# Reading a minibinder interface with RecX

The target is the regulatory protein RecX from Litorivicinus lipolyticus, possibly just one domain of it.

Target sequence: MKAPPRDRMMGWLARREYGFDELVERGMRDLELTRPQSEAVVQRLTDDGLQCDQRFVESLIRSRVRKGQGPLKIRADLQSKGISDPVIRDALDAADVDWFELARHRLERKFGHQPVDDEPKEQARRLRFLAALGYPQSMAYALIKD

Starting binder sequence: MSKKEKEEKEEKDDLSFLLRIALFMATVSEEELKKEGVAKLVKEIKKFMKEYEKANPKERRKLIEKLKDKLEELDEE

All structures here are modelled, and the effect of each replacement is inferred from a computed assessment of the interface rather than measured.

## Binder helices 1 and 3

The first variant combines F24Q and L41R in the binder, and predicted binding is weaker. In the starting design, F24 on helix 1 lies against target G11 and A14, while L41 on helix 3 touches target R15. The variant cannot be placed reliably. Losing an aromatic face could be costly, as could putting one arginine beside another. The starting design remains the incumbent, the best so far.

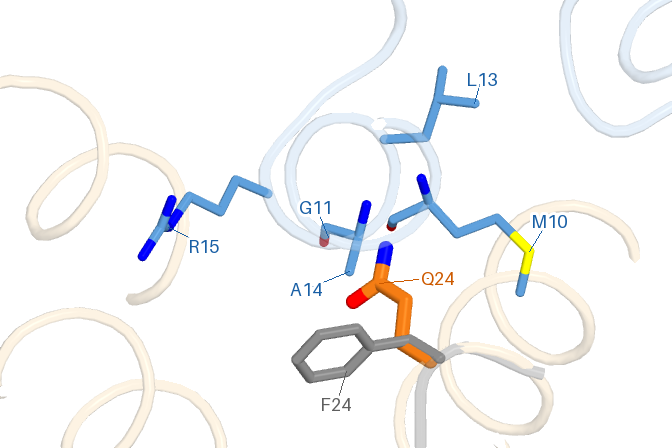
F24Q near target G11, A14 and R15, overlaid on the earlier pose, with the old side chain gray, the new one orange and target residues blue. Throughout, dashed lines are the polar contacts of just the one model drawn; the discussion ignores those that don't recur across predictions.

With T27V and L41Q, predicted binding is much stronger. V27 keeps threonine's contact with target D7, without the hydroxyl. Q41 still touches target R15, but its neutral amide also hydrogen-bonds to that arginine and to the backbone of target G11, which leucine's side chain cannot do. Elsewhere, binder D75 gains a hydrogen bond to target Y18 and a salt bridge to R26. The glutamine is a plausible contributor, though it is not tested alone. Both replacements carry forward.

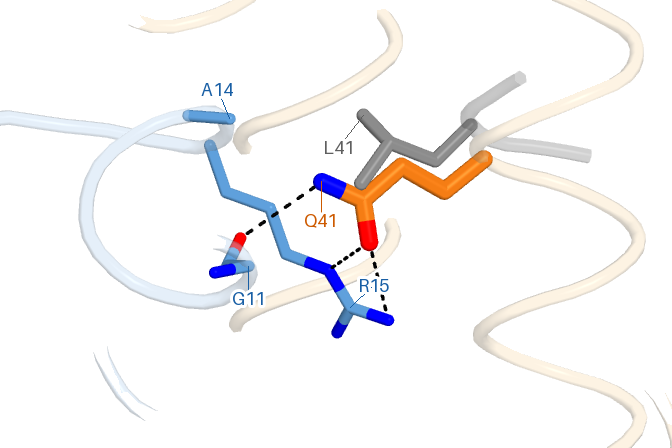
L41Q beside target G11, A14 and R15.

## Binder helices 1 and 2

Next come L23A and E32M, and predicted binding is improved. The smaller A23 loses contact with target M10 but still meets L50. On helix 2, M32 gives up glutamate's salt bridge to target R8, keeps touching A3 and R8, and reaches D7. Methionine may suit the nonpolar stems of these side chains while removing a negative charge near D7. Binder E31 also gains a hydrogen bond to the target's A3 backbone, and binder R20 now rests against target E17. This variant becomes the incumbent.

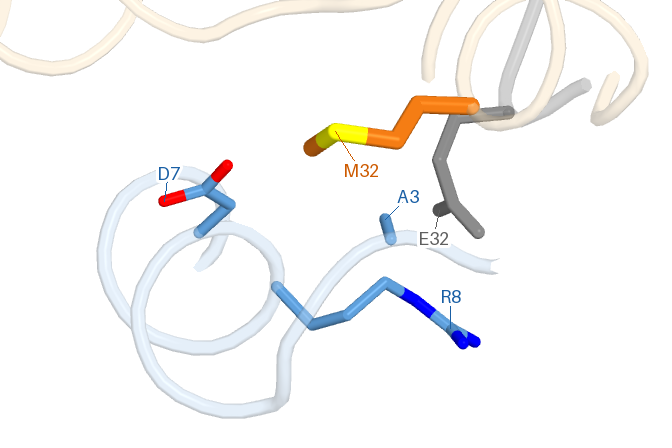
E32M among target A3, D7 and R8.

## Binder positions 20 and 24 and the surrounding rim

R20Y with L74D leaves predicted binding far weaker. The incumbent's R20, on helix 1, hydrogen-bonds to the backbone of target L13, forms a salt bridge with E17, and lies along L13 and L50, although the like-charged target R55 is close. Tyrosine cannot supply that salt bridge. L74, on helix 4, only grazes target R15. The variant has no dependable placement and is dropped.

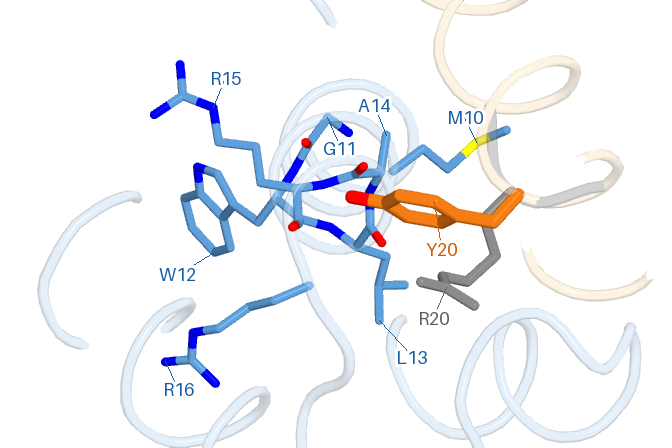
R20Y near target L13, A14 and R15, overlaid on the earlier pose.

Pairing R20Y with V38T also sharply reduces predicted binding, again without a credible docking. V38, on helix 3, has only marginal contact with target R15. Suspicion therefore falls on the replacement these two variants share, at position 20.

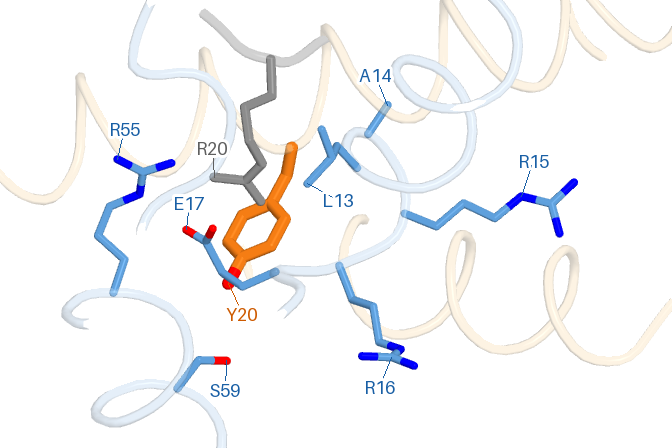
R20Y near target L13, E17 and R55, overlaid on the earlier pose.

Predicted binding is much weaker with R20N and F24E, and the arrangement is uncertain. Asparagine can hydrogen-bond but lacks arginine's reach and charge. Glutamate brings a charge to where F24 covers target M10, G11 and A14, a nonpolar patch with little to compensate it. Either could explain the loss.

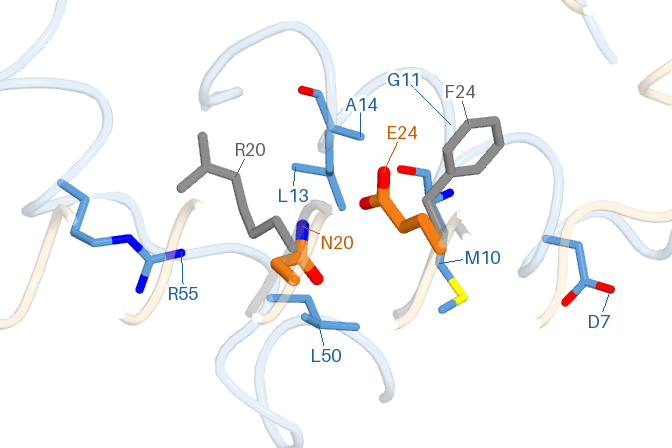
R20N and F24E near target M10, G11, L13 and A14, overlaid on the earlier pose.

For F24I with E31D, predicted binding is greatly reduced, with no reliable placement. Both replacements look conservative. However, branched isoleucine may fit poorly where a flat ring covers target G11 and A14. Aspartate shortens E31, which touches target M1 and K2 and hydrogen-bonds to the A3 backbone.

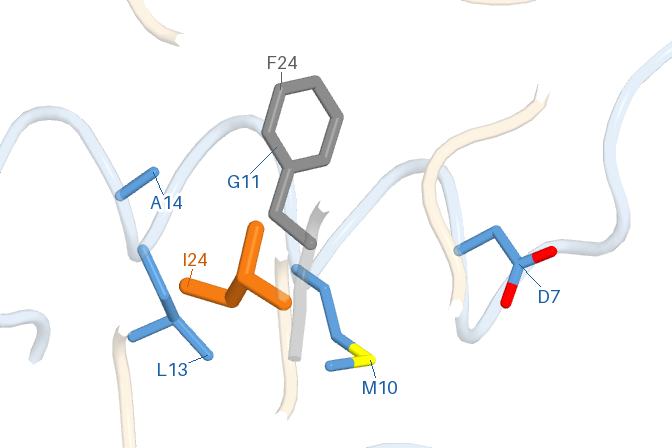
F24I beside target M10, G11 and A14.

E31V and K35L together make predicted binding far weaker. Valine cannot form a side-chain hydrogen bond to the target's A3 backbone. Leucine removes the loop residue K35's positive charge near target R8, which might seem helpful, yet the complex is no longer well defined. The incumbent stays.

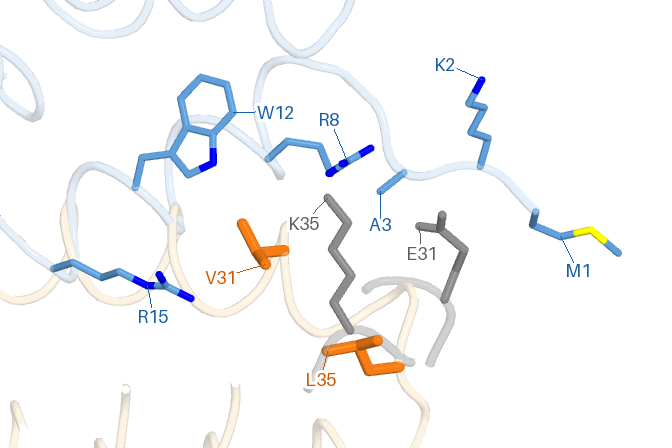
E31V and K35L near target M1, K2, A3 and R8, overlaid on the earlier pose.

With K9H and L74R, predicted binding is essentially unchanged. Position 9 has no persistent target contact before or after, and R74 loses leucine's faint touch on target R15. Binder S16 gains a hydrogen bond to target E17, without evident benefit. Both positions look peripheral in this design, and neither replacement is kept.

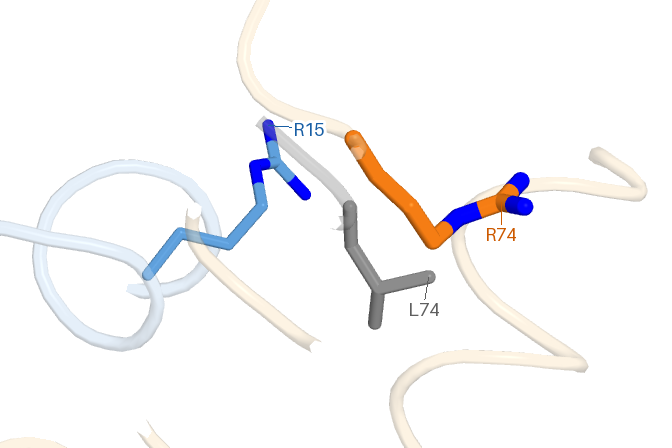
L74R and target R15.

The variant carrying F24L and E31R has much weaker predicted binding and no trustworthy pose. Leucine is hydrophobic but offers less surface than phenylalanine to target M10, G11 and A14. R31 reverses a charge beside target K2. Since position 31 changes here, as it does alongside F24I, the need for a ring remains an inference.

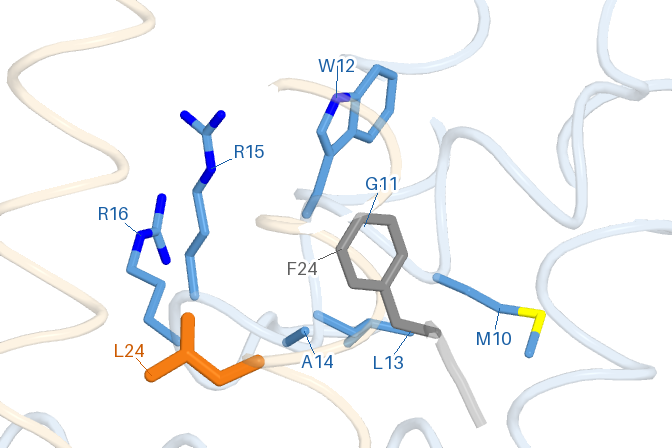
F24L near target M10, G11 and A14, overlaid on the earlier pose.

Combining R20F with L74D greatly reduces predicted binding and leaves the placement unresolved. Phenylalanine could cover target L13 and L50, but offers nothing to E17 or the L13 backbone. Position 74 tolerates arginine, which points toward R20F without clearing the aspartate.

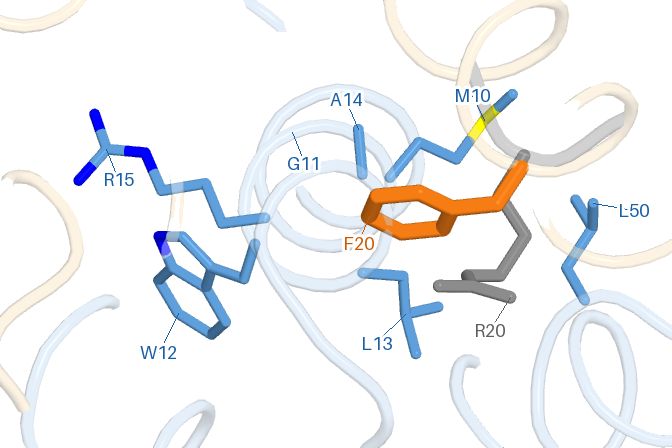
R20F near target L13, A14 and L50, overlaid on the earlier pose.

Under R20M and Q41N, predicted binding is again far weaker, with no convincing docking. Methionine resembles arginine's flexible stem without its charged tip. Asparagine keeps glutamine's amide but may be too short to link target G11 and R15. Their effects cannot be separated.

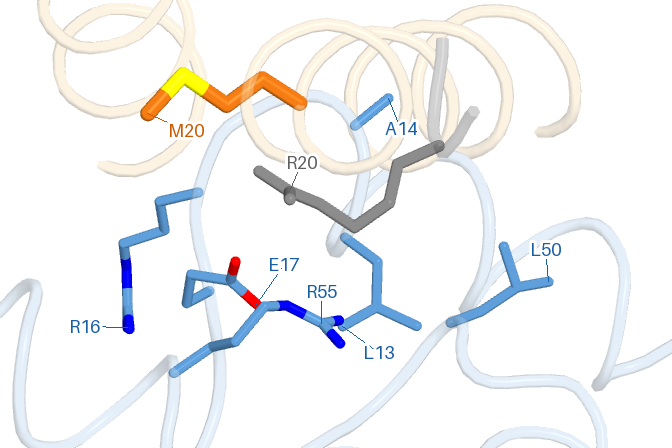
R20M near target L13, E17 and L50, overlaid on the earlier pose.

## The binder's two ends

E72G with D75Q leaves predicted binding about the same. G72, on helix 4, loses a slight contact with target R15 and R16. In the tail, Q75 still touches target R16 but gives up aspartate's contact with R15, its salt bridges to R16 and R26, and its hydrogen bond to Y18. The contacts do not explain why this costs so little. The incumbent is retained.

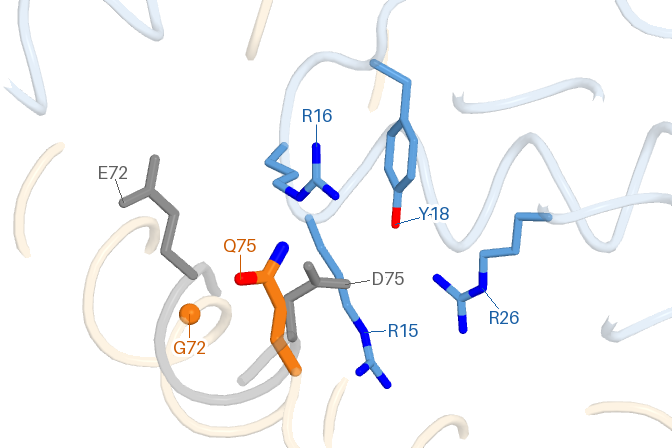
D75Q and E72G with target R15, R16, Y18 and R26.

Predicted binding is stronger with L19F and E77Y. F19, on helix 1, meets target L50 just as leucine does. The terminal E77 has no lasting contact, whereas Y77 nestles against target R16, F56, S59, L60 and S63. It hydrogen-bonds to the target's E17 backbone, and its own backbone bonds to R64. Binder E72 gains a hydrogen bond to target S63, K35 now touches target R8, and a backbone bond to target R15 shifts from binder G37 to E36. Tyrosine, a ring with a polar tip, seems suited to this mixed site and is the likelier cause, though F19 may contribute. Both join the incumbent.

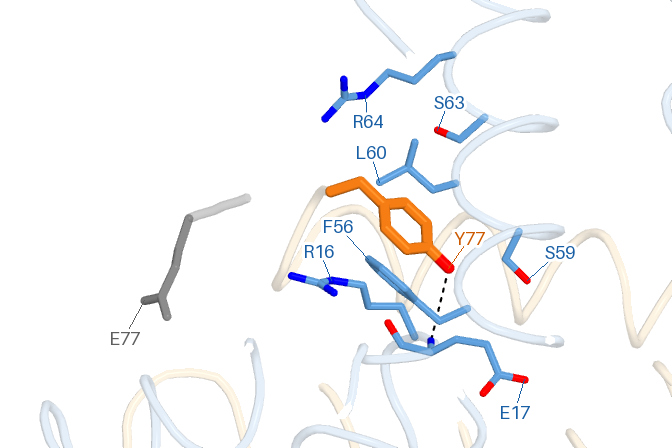
E77Y among target R16, E17, F56, L60 and R64, with the old binder overlaid on the new pose.

## Along binder helix 1

K9E and V27L reduce predicted binding. In this incumbent, K9 forms a salt bridge with target E58, which E9 loses. L27 touches target D7 and M10, as valine does, but binder A23 loses target L50 and binder L74 loses target R15. Binder D13 now sits near the like-charged target E17 instead of E58, and Y77 gains a hydrogen bond to target S59. The charge reversal or leucine's extra bulk may shift the helix. Neither is kept.

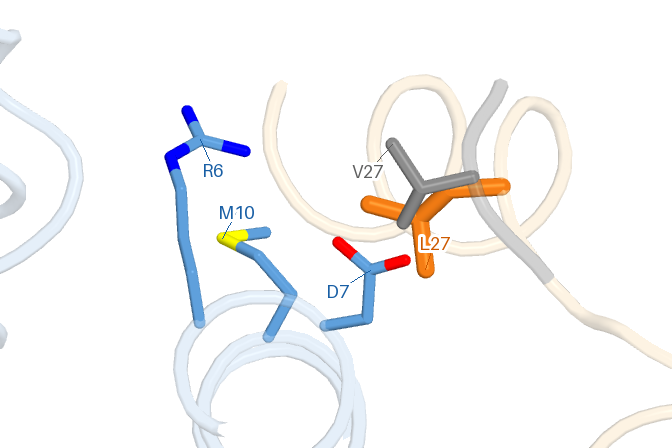
V27L beside target R6, D7 and M10.

With R20A and E72K, predicted binding is much weaker, and no reliable pose emerges. Alanine removes the side chain that links target L13, E17 and L50. K72 reverses the charge of a residue that hydrogen-bonds to target S63 and, backbone to backbone, to R15, in an arginine-rich region. Both could hurt.

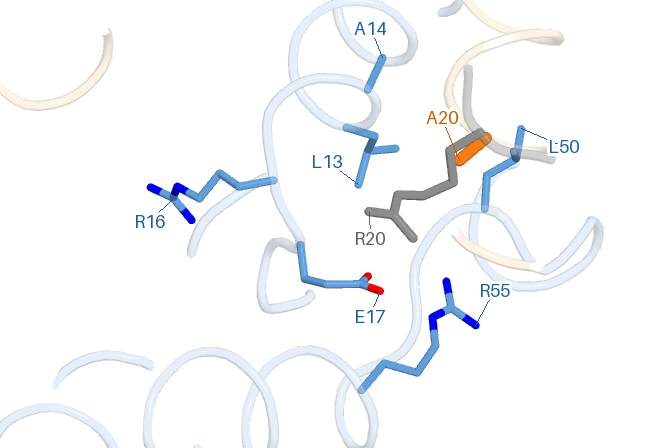
R20A near target L13, E17 and L50, overlaid on the earlier pose.

## What RecX wants from a binder

The best design carries L19F, L23A, V27 in place of T27, E32M, L41Q and E77Y. Its interface is confidently modelled, and predicted binding is much stronger than at the start.

Final binder sequence: MSKKEKEEKEEKDDLSFLFRIAAFMAVVSEEMLKKEGVAKQVKEIKKFMKEYEKANPKERRKLIEKLKDKLEELDEY

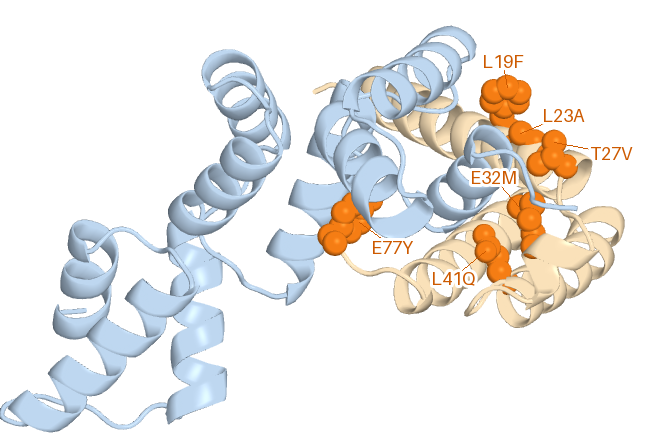
The whole final complex, with the target pale blue, the binder pale orange and the side chains that differ from the start as orange spheres.

Every variant changes two positions, so these preferences are inferences. The predictions favor a helix presenting arginine at 20 to target E17 and the L13 backbone, and phenylalanine at 24 over target M10, G11 and A14. Around these, they favor nonpolar side chains: phenylalanine at 19 and alanine at 23 against target L50, valine at 27 against D7 and M10, and methionine at 32 against A3, D7 and R8.

They also favor glutamate at binder position 31 by the target's N-terminus, glutamine at 41 linking target G11 and R15, and tyrosine at 77 in the site beside target F56 and L60. The salt bridges of binder D75 appeared dispensable before Y77 arrived.

The predictions argue against replacing binder R20, F24 or E31, since every variant that does so has weaker predicted binding. They also suggest caution with positive charge at binder positions 41 and 72 near the target's arginines, negative charge at 9 near target E58, and extra bulk at 27.